# Reading a Minibinder Interface, Swap by Swap

Target, an antibiotic biosynthesis monooxygenase from Bacteroidota: MNNIAHAQQQEVMVRISEIEILPQQLEEYKTILKHEAEASVRMEEGVIAIFPMFQKENPTQVRILEIYRDLQAYQSHLKTEHFLKYKTATLNMVRSLKLVDMDALDLEAATRIFIKLKQ

Starting minibinder: DADFVFTPNGGFYSEDEFEEFVAIMKERMAELEKKGGNLTDDEKELIALFRKLVRDNPAFAKKLNQ

Here is the predicted structure of the unmutated complex.
Amino acid sequence: MNNIAHAQQQEVMVRISEIEILPQQLEEYKTILKHEAEASVRMEEGVIAIFPMFQKENPTQVRILEIYRDLQAYQSHLKTEHFLKYKTATLNMVRSLKLVDMDALDLEAATRIFIKLKQ
Amino acid sequence: DADFVFTPNGGFYSEDEFEEFVAIMKERMAELEKKGGNLTDDEKELIALFRKLVRDNPAFAKKLNQ
């Protein structure tokens, strides 16, 4: 009999950023955000996901799924050049921001979701 | 006539997060000033963005001086 204990060695951070962008600046914001999200996932081992989404009916309503390996990974992310450039460039484009901490229902299942886009 | 309404923290969820960003930027700008004349294109861009933010965001400018 094999008792498998799942050791919870890390507290993965899962978060939704709820952002409202000024309409006149939406296209520029999208360009800047795309580069930040790409750089973050590519360059930072502890950034598991930054996945921006825009509401179809009103694209000024932005939702970003953010997953960090742990709190330290998140804190390191805030000091990176690509994050500082993004935040500095976009601060006056943001009408409102709300960070909603989330619990993943099944984080292990997530490893199989986005890989299907490669097919 | 583009008066837009910020939350007290601009594009930040909390005052603590806004203050942390200001502190990080102050430290980063001090590092770049100390480095001097061999700045990369990315570093030059960050400085230009910082200066623009100081001009265009009174809450950020105010917090820098505290």

The structures and binding effects described here are all computed, not measured, and only experiments could confirm them.

## Helix 2 and the Phe12 loop

Does the p.Glu45Asp, p.Leu49Ala mutant, with both swaps in the binder's helix 2, hold the target more tightly than the starting design?

Prediction: seemingly not; its grip loosens. Asp45 keeps both the packing and the salt bridge that Glu45 makes with the target's Lys85. At position 49, leucine packs on the target's Lys85, Thr88 and Ala89, while alanine reaches only Thr88. The likely reason is size, since the smaller side chain covers less of the surface, though the swaps are not tested apart. The starting design remains the working design.

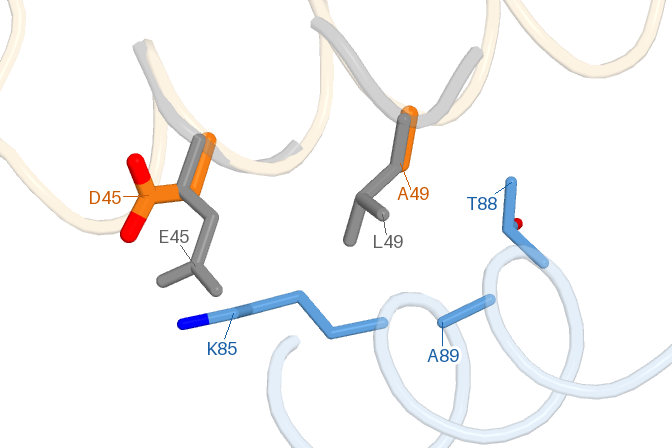
The swaps p.Glu45Asp and p.Leu49Ala, with the old side chains in gray, the new ones in orange and the target's Lys85, Thr88 and Ala89 in blue. Throughout, dashed lines are the polar contacts of just the one model drawn; some don't hold up in repeat predictions, and the text doesn't count them.

Does pairing p.Phe12Tyr, in a binder loop, with p.Leu53Phe, in helix 2, raise, lower or preserve binding?

Prediction: it lowers it. Phe12 packs on the target's Lys87 and Leu91. Tyr12 gives those up, packs on Ser96 and pairs backbone to backbone with Arg95 and Leu97. Phe53 keeps Leu91 but trades Thr88 for Asn92. The neighboring Tyr13 even gains a hydrogen bond to the backbone of Leu91. With so much gained, the contacts don't explain the loss. The working design stays as it is.

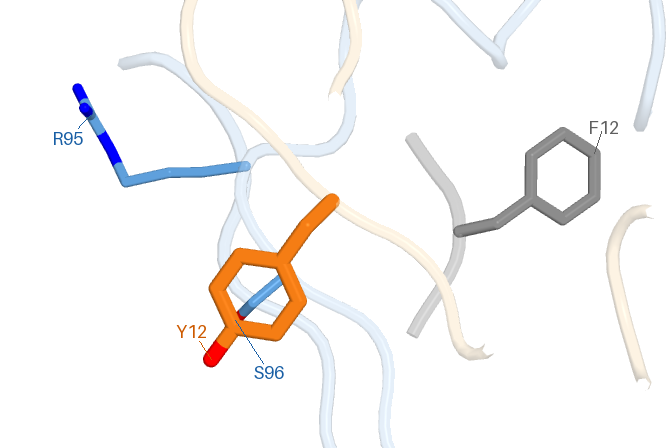
The swap p.Phe12Tyr near the target's Arg95 and Ser96, with the old binder laid onto the new pose.

Is the p.Phe21Met, p.Leu53Arg mutant, with one swap in helix 1 and one in helix 2, worse at binding than the working design?

Prediction: yes, worse. Arg53 still packs on the target's Thr88 and Leu91, as Leu53 does, and its side chain adds a hydrogen bond to the backbone of Thr88. Helix 1 changes more. Phe21 packs on Leu84 and Lys87, whereas Met21 packs on Lys87 and Leu91, and the binder's Ile24 and Met25 also lose Leu84. Less greasy contact around Leu84 may be the cost. Neither swap is kept.

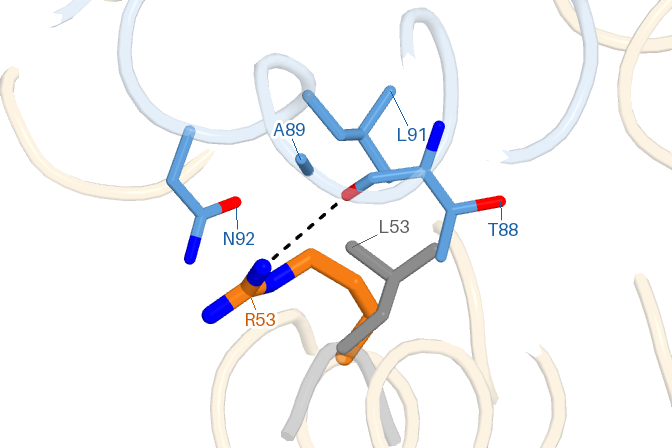
The swap p.Leu53Arg beside the target's Thr88, Ala89, Leu91 and Asn92.

Does the p.Gly11Ala, p.Phe12Leu mutant, changed at two adjacent loop positions, hold on more tightly?

Prediction: seemingly yes. On paper it gives things up: Gly11's backbone hydrogen bond to the target's Lys87 disappears, and Phe12's packing on Lys87 and Leu91 becomes a light touch from Leu12 on Leu97 and Leu99. In exchange, the binder's Glu17, in helix 1, forms a salt bridge with Lys87. That pairing of opposite charges may help, but the two swaps can't be credited separately. Both are carried forward, and this mutant becomes the working design.

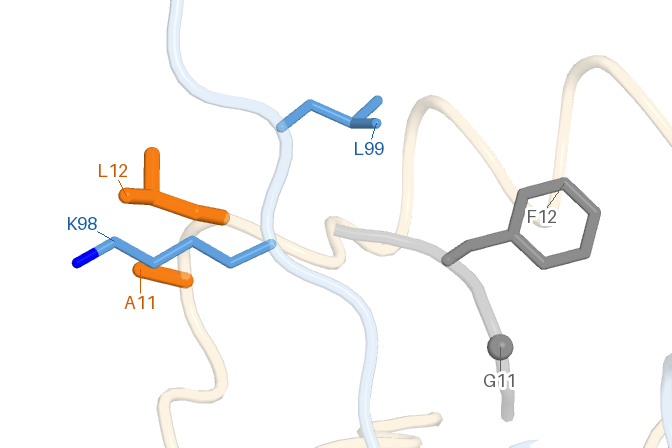
The swaps p.Gly11Ala and p.Phe12Leu near the target's Lys98 and Leu99, with the old binder laid onto the new pose.

## Around the target's Leu84 and Lys85

Do p.Leu46Ile and p.Leu49Tyr, both in helix 2, together raise, lower or preserve binding?

Prediction: they lower it, by a large margin. Leu46 packs on the target's Leu84 and Lys85; Ile46 keeps Lys85 but swaps Leu84 for Glu81. Tyr49 keeps Thr88 and Ala89 but loses Leu49's contact with Lys85. A greasy side chain gains little from charged Glu81 compared with Leu84, which may be part of the trouble, though these modest shifts hardly account for so large a drop. Both leucines stay.

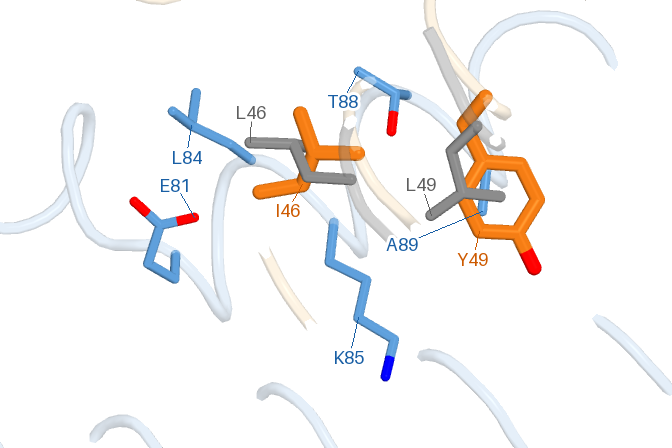
The swaps p.Leu46Ile and p.Leu49Tyr against the target's Glu81, Leu84, Lys85, Thr88 and Ala89.

Is the p.Leu53Tyr, p.Asp56Pro mutant, altered toward the end of helix 2, worse at binding than the working design?

Prediction: yes, far worse. Tyr53 holds the target's Thr88 but trades Leu91 for Ala89, although the binder's Phe60 picks up Leu91. Asp56 makes a backbone hydrogen bond to Asn92; Pro56 makes no steady contact, and the next residue, Asn57, loses its own hydrogen bond to Asn92. Proline tends to disturb a helix, which could explain the loss of both bonds. The working design is unchanged.

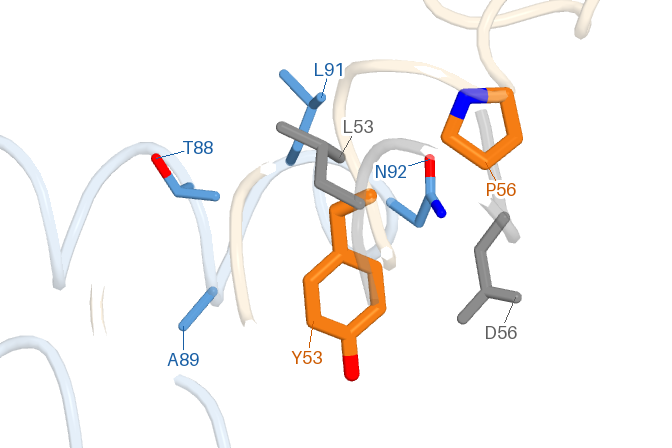
The swaps p.Leu53Tyr and p.Asp56Pro near the target's Thr88, Ala89, Leu91 and Asn92.

Does the p.Phe18His, p.Ile24Val mutant, with both swaps in helix 1, hold on more tightly?

Prediction: seemingly not; its grip loosens. His18 packs on the target's Leu91, which Phe18 only grazes, and Phe60 gains Leu91 too. Ile24 packs on Leu78, Lys79 and Leu84, and Val24 keeps the last two but loses Leu78. Valine is slightly smaller than isoleucine, so lost greasy cover is a plausible cause, but the pairing leaves it unproven. The working design keeps Phe18 and Ile24.

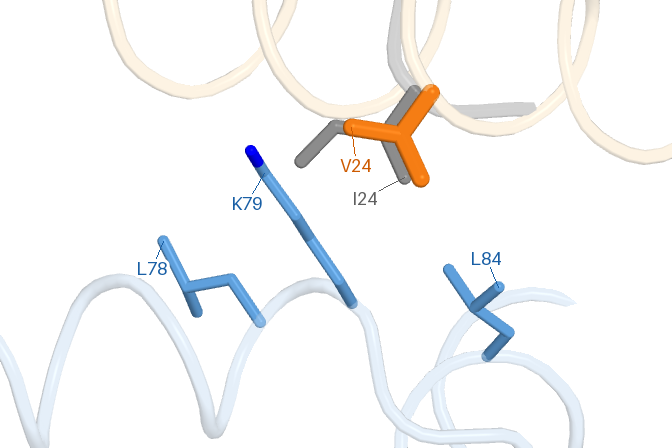
The swap p.Ile24Val beside the target's Leu78, Lys79 and Leu84.

Does combining p.Thr7His, in a loop, with p.Leu46Tyr, in helix 2, raise, lower or preserve binding?

Prediction: it lowers it, and by a lot. Thr7 packs on the target's Ser96, while His7 has no steady contact. Tyr46 still packs on Leu84 and Lys85, just as Leu46 does. The damage shows up elsewhere: Glu17 loses its salt bridge with Lys87, and Phe21 leaves Leu84 and Thr88 for Phe83. The lost charge pairing may matter, whichever swap causes it. Neither is kept.

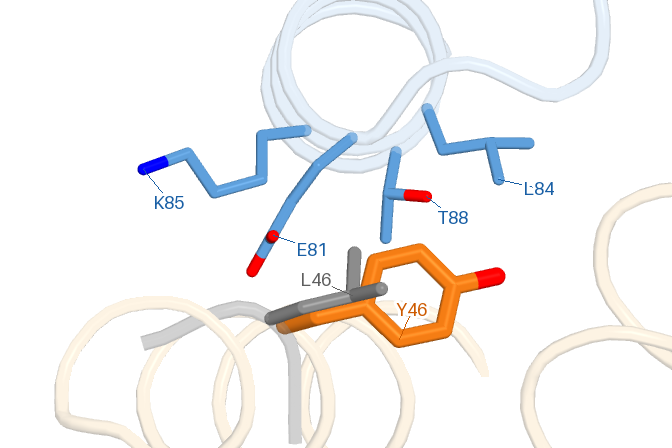
The swap p.Leu46Tyr against the target's Glu81, Leu84, Lys85 and Thr88.

Is the p.Glu45Arg, p.Leu46Asn mutant, changed at two neighbors in helix 2, worse at binding than the working design?

Prediction: yes, far worse. Glu45 packs on the target's Lys85 and forms a salt bridge with it, while Leu46 packs on Leu84 and Lys85. For Arg45 and Asn46, the model settles on no reliable placement, so their new contacts can't be read. One likely problem is charge: arginine and Lys85 are both positive and should repel. Glu45 and Leu46 remain.

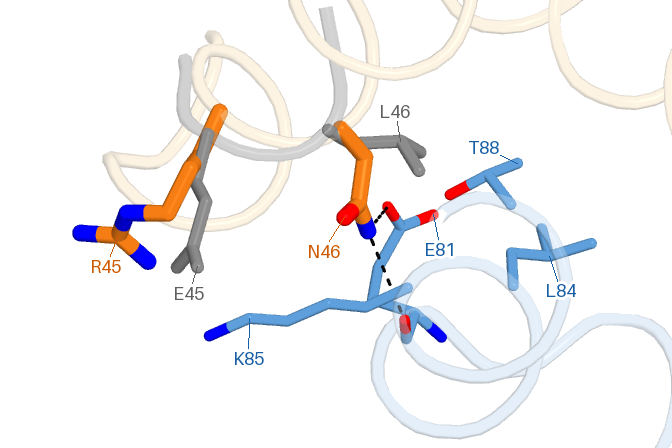
The swaps p.Glu45Arg and p.Leu46Asn near the target's Glu81, Leu84, Lys85 and Thr88.

Does the p.Glu43Ala, p.Leu53Phe mutant, with both swaps in helix 2, hold on more tightly?

Prediction: seemingly not; its grip loosens badly. Glu43 only brushes the target's Glu81, and Ala43 makes a backbone hydrogen bond to it. Phe53 packs on Thr88 and Leu91, as Leu53 does. The loop gains contacts as well, including backbone pairing between Leu12 and Arg95. The one listed loss is Asp56's backbone hydrogen bond to Asn92, which seems too little to explain the result. The working design stands.

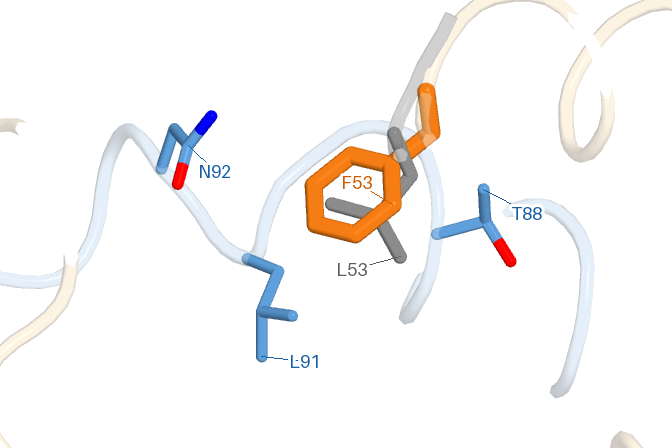
The swap p.Leu53Phe beside the target's Thr88, Leu91 and Asn92.

## The loop strand and the end of helix 2

Do p.Leu12Tyr, in the loop, and p.Arg28Lys, in helix 1, together raise, lower or preserve binding?

Prediction: they roughly preserve it. Leu12 lightly touches the target's Leu97 and Leu99. Tyr12 packs on Leu91, Val94, Ser96 and Leu97, and pairs backbone to backbone with Leu97. Lys28 keeps Arg28's salt bridge with Glu81 and its packing on Leu84. However, the binder's Asp42 now sits close to Glu81, and repulsion between these like charges may offset the gains. With no clear advantage, neither swap is adopted.

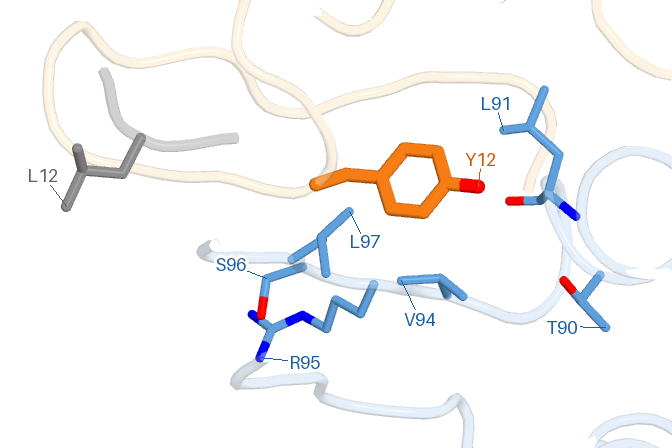
The swap p.Leu12Tyr near the target's Thr90, Leu91, Val94, Arg95, Ser96 and Leu97, with the old binder laid onto the new pose.

Is the p.Ser14Asp, p.Asp56Thr mutant, with one swap in the loop and one near the end of helix 2, worse at binding than the working design?

Prediction: no, it's better. Ser14 has no steady contact, whereas Asp14 pairs backbone to backbone with the target's Leu97 and packs on Leu99. Asp56 bonds to Asn92 through its backbone; Thr56 does so through its side chain. Tyr13 also gains packing on Val94. The added loop contacts may account for the improvement, though the swaps arrive together. Both are carried forward into a new working design.

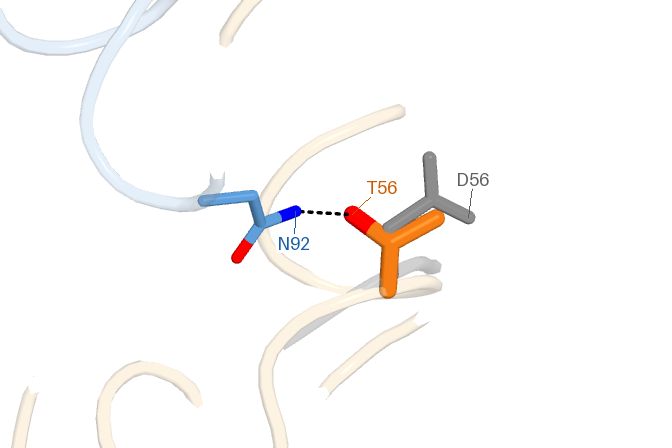
The swap p.Asp56Thr at the target's Asn92.

Does the p.Leu49Gln, p.Leu53Phe mutant, with both swaps in helix 2, hold on more tightly?

Prediction: seemingly not; its grip is far looser. Gln49 packs on the target's Lys85 and its side chain hydrogen-bonds to that residue's backbone, but it loses Leu49's contacts with Thr88 and Ala89. Phe53 keeps Leu53's contacts with Thr88 and Leu91. Nearby, Thr56 loses its hydrogen bond to Asn92. Polar glutamine probably suits this greasy patch less well than leucine. Both leucines stay.

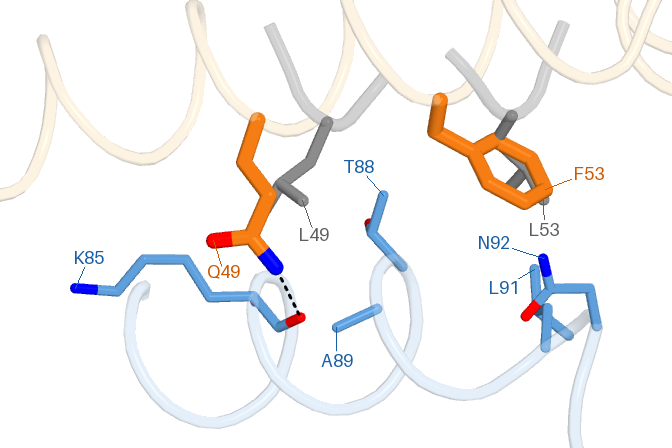
The swaps p.Leu49Gln and p.Leu53Phe against the target's Lys85, Thr88, Ala89, Leu91 and Asn92.

## Helix 1 and its flanks

Does pairing p.Phe4Trp, in the first loop, with p.Phe21Asp, in helix 1, raise, lower or preserve binding?

Prediction: it lowers it greatly. Phe4 has no steady contact and Trp4 only grazes the target's Leu97. Phe21 packs on Leu84, Lys87 and Thr88; Asp21 keeps Lys87, adding a salt bridge, but abandons the other two. Meanwhile Glu17 loses its own salt bridge with Lys87, and Asp14 its backbone pairing with Leu97. A small charged side chain likely can't replace the greasy cover of phenylalanine. The working design is unchanged.

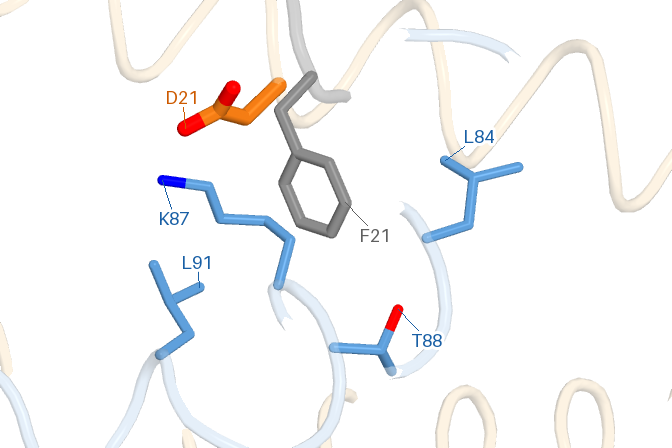
The swap p.Phe21Asp near the target's Leu84, Lys87, Thr88 and Leu91.

Is the p.Glu17Trp, p.Phe50Gln mutant, with one swap in helix 1 and one in helix 2, worse at binding than the working design?

Prediction: yes, worse. Glu17 forms a salt bridge with the target's Lys87 and packs on Leu97 and Leu99. Trp17 packs on Lys87 and Leu99, but has no charge to pair with the lysine, a likely cost. Gln50 grazes Thr88 just as Phe50 does, while Phe21 loses its contact with Thr88. Glu17 and Phe50 remain.

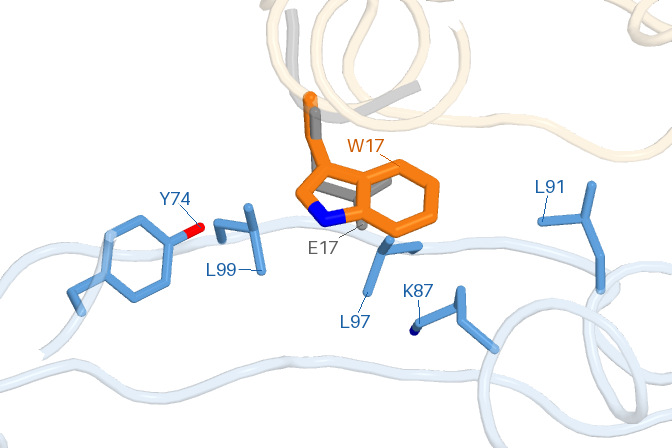
The swap p.Glu17Trp beside the target's Tyr74, Lys87, Leu91, Leu97 and Leu99.

Does the p.Asp14Asn, p.Glu20Ser mutant, changed in the loop and in helix 1, hold on more tightly?

Prediction: seemingly not; its grip stays similar. Asp14 pairs backbone to backbone with the target's Leu97 and packs on Leu99, while Asn14 only brushes Leu97. Glu20 packs on Leu78, and the smaller Ser20 barely reaches it. Contacts thin out at both positions with little predicted effect, so they may contribute modestly here. The working design keeps Asp14 and Glu20.

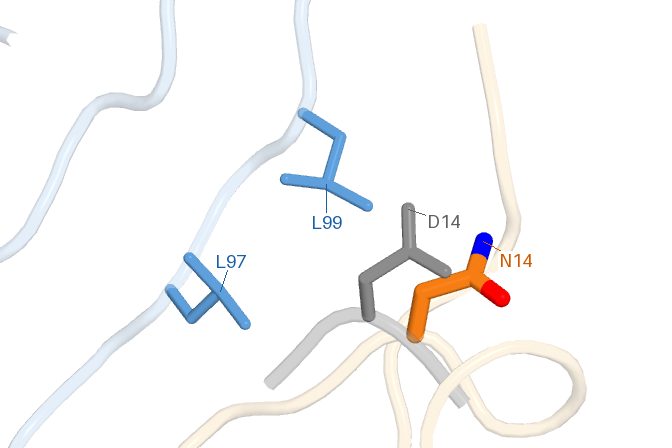
The swap p.Asp14Asn near the target's Leu97 and Leu99.

Do p.Arg28Met, in helix 1, and p.Glu43His, in helix 2, together raise, lower or preserve binding?

Prediction: they lower it. Arg28 forms a salt bridge with the target's Glu81 and packs on Leu84; Met28 keeps only the packing. His43 grazes Glu81, where Glu43 has no steady contact, and Asp42 now sits near Glu81 with the same charge. Losing the positive partner for Glu81 is a plausible cause. Neither swap is adopted.

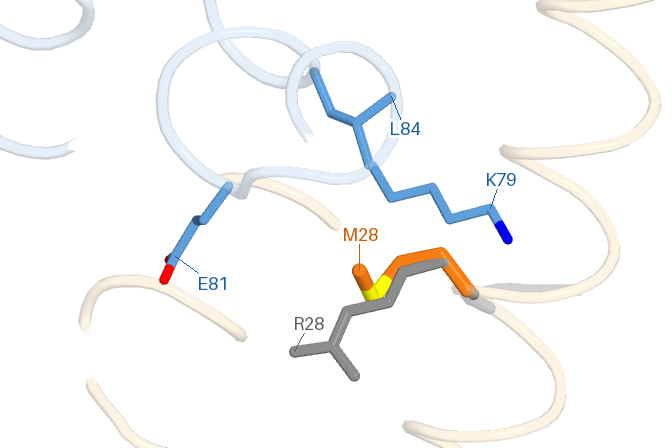
The swap p.Arg28Met against the target's Lys79, Glu81 and Leu84.

Is the p.Asp3Glu, p.Glu20Ile mutant, altered in the first loop and in helix 1, worse at binding than the working design?

Prediction: no, they're comparable. Neither Asp3 nor Glu3 has a steady contact with the target. Glu20 packs on the target's Leu78, and Ile20 only skims it. Position 20 may lie where the choice of side chain matters little. The working design keeps its original residues at both positions.

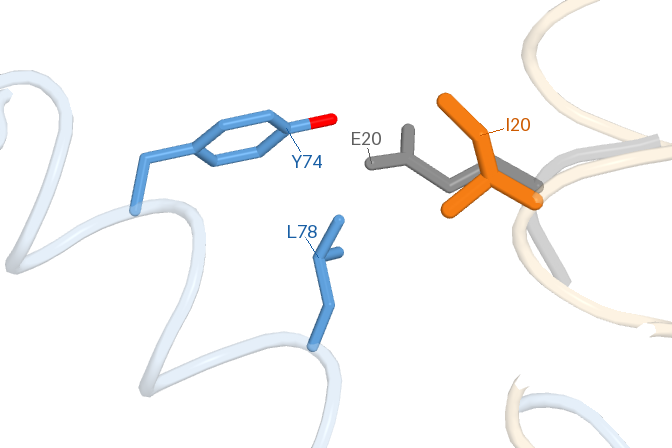
The swap p.Glu20Ile beside the target's Tyr74 and Leu78.

## The final design

The overall best is the working design carrying p.Gly11Ala, p.Phe12Leu, p.Ser14Asp and p.Asp56Thr, which is predicted to bind better than the start.

Final binder: DADFVFTPNGALYDEDEFEEFVAIMKERMAELEKKGGNLTDDEKELIALFRKLVRTNPAFAKKLNQ

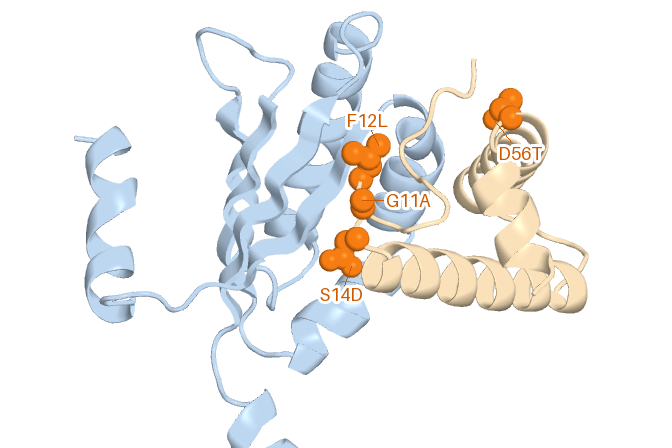
The whole final complex, with the target in pale blue, the binder in pale orange and the side chains that differ from the start as orange spheres.

## What this target wants from a binder

The predictions favor a greasy core flanked by matched charges. Every swap here is tested alongside another, so these lessons concern patterns, not proven single effects.

In helix 2, leucine is favored at 46, 49 and 53, covering the target's Leu84, Lys85, Thr88, Ala89 and Leu91. Every replacement tried there comes with a predicted loss, whether smaller, polar, charged or aromatic. In helix 1, Phe21 and Ile24 do similar work around Leu78, Leu84 and Thr88, and their replacements also fare worse.

Around that core, the predictions favor negative side chains facing the target's lysines: Glu17 toward Lys87, and Glu45 toward Lys85. Position 28 wants a positive charge opposite Glu81; lysine appears to serve about as well as arginine, while methionine comes with a loss.

The loop from 11 to 14 does well with Ala11, Leu12 and Asp14, whose neighbors Leu97 and Leu99 lie on a target strand. Asp14 isn't strictly required, since asparagine looks comparable. Near the end of helix 2, Thr56 is a good partner for Asn92. Position 20 is forgiving.

What the predictions advise against is putting polar or charged groups into the leucine patch, a positive charge against Lys85, or proline at 56. They also caution against counting contacts: several mutants gain new ones and are still predicted to bind worse.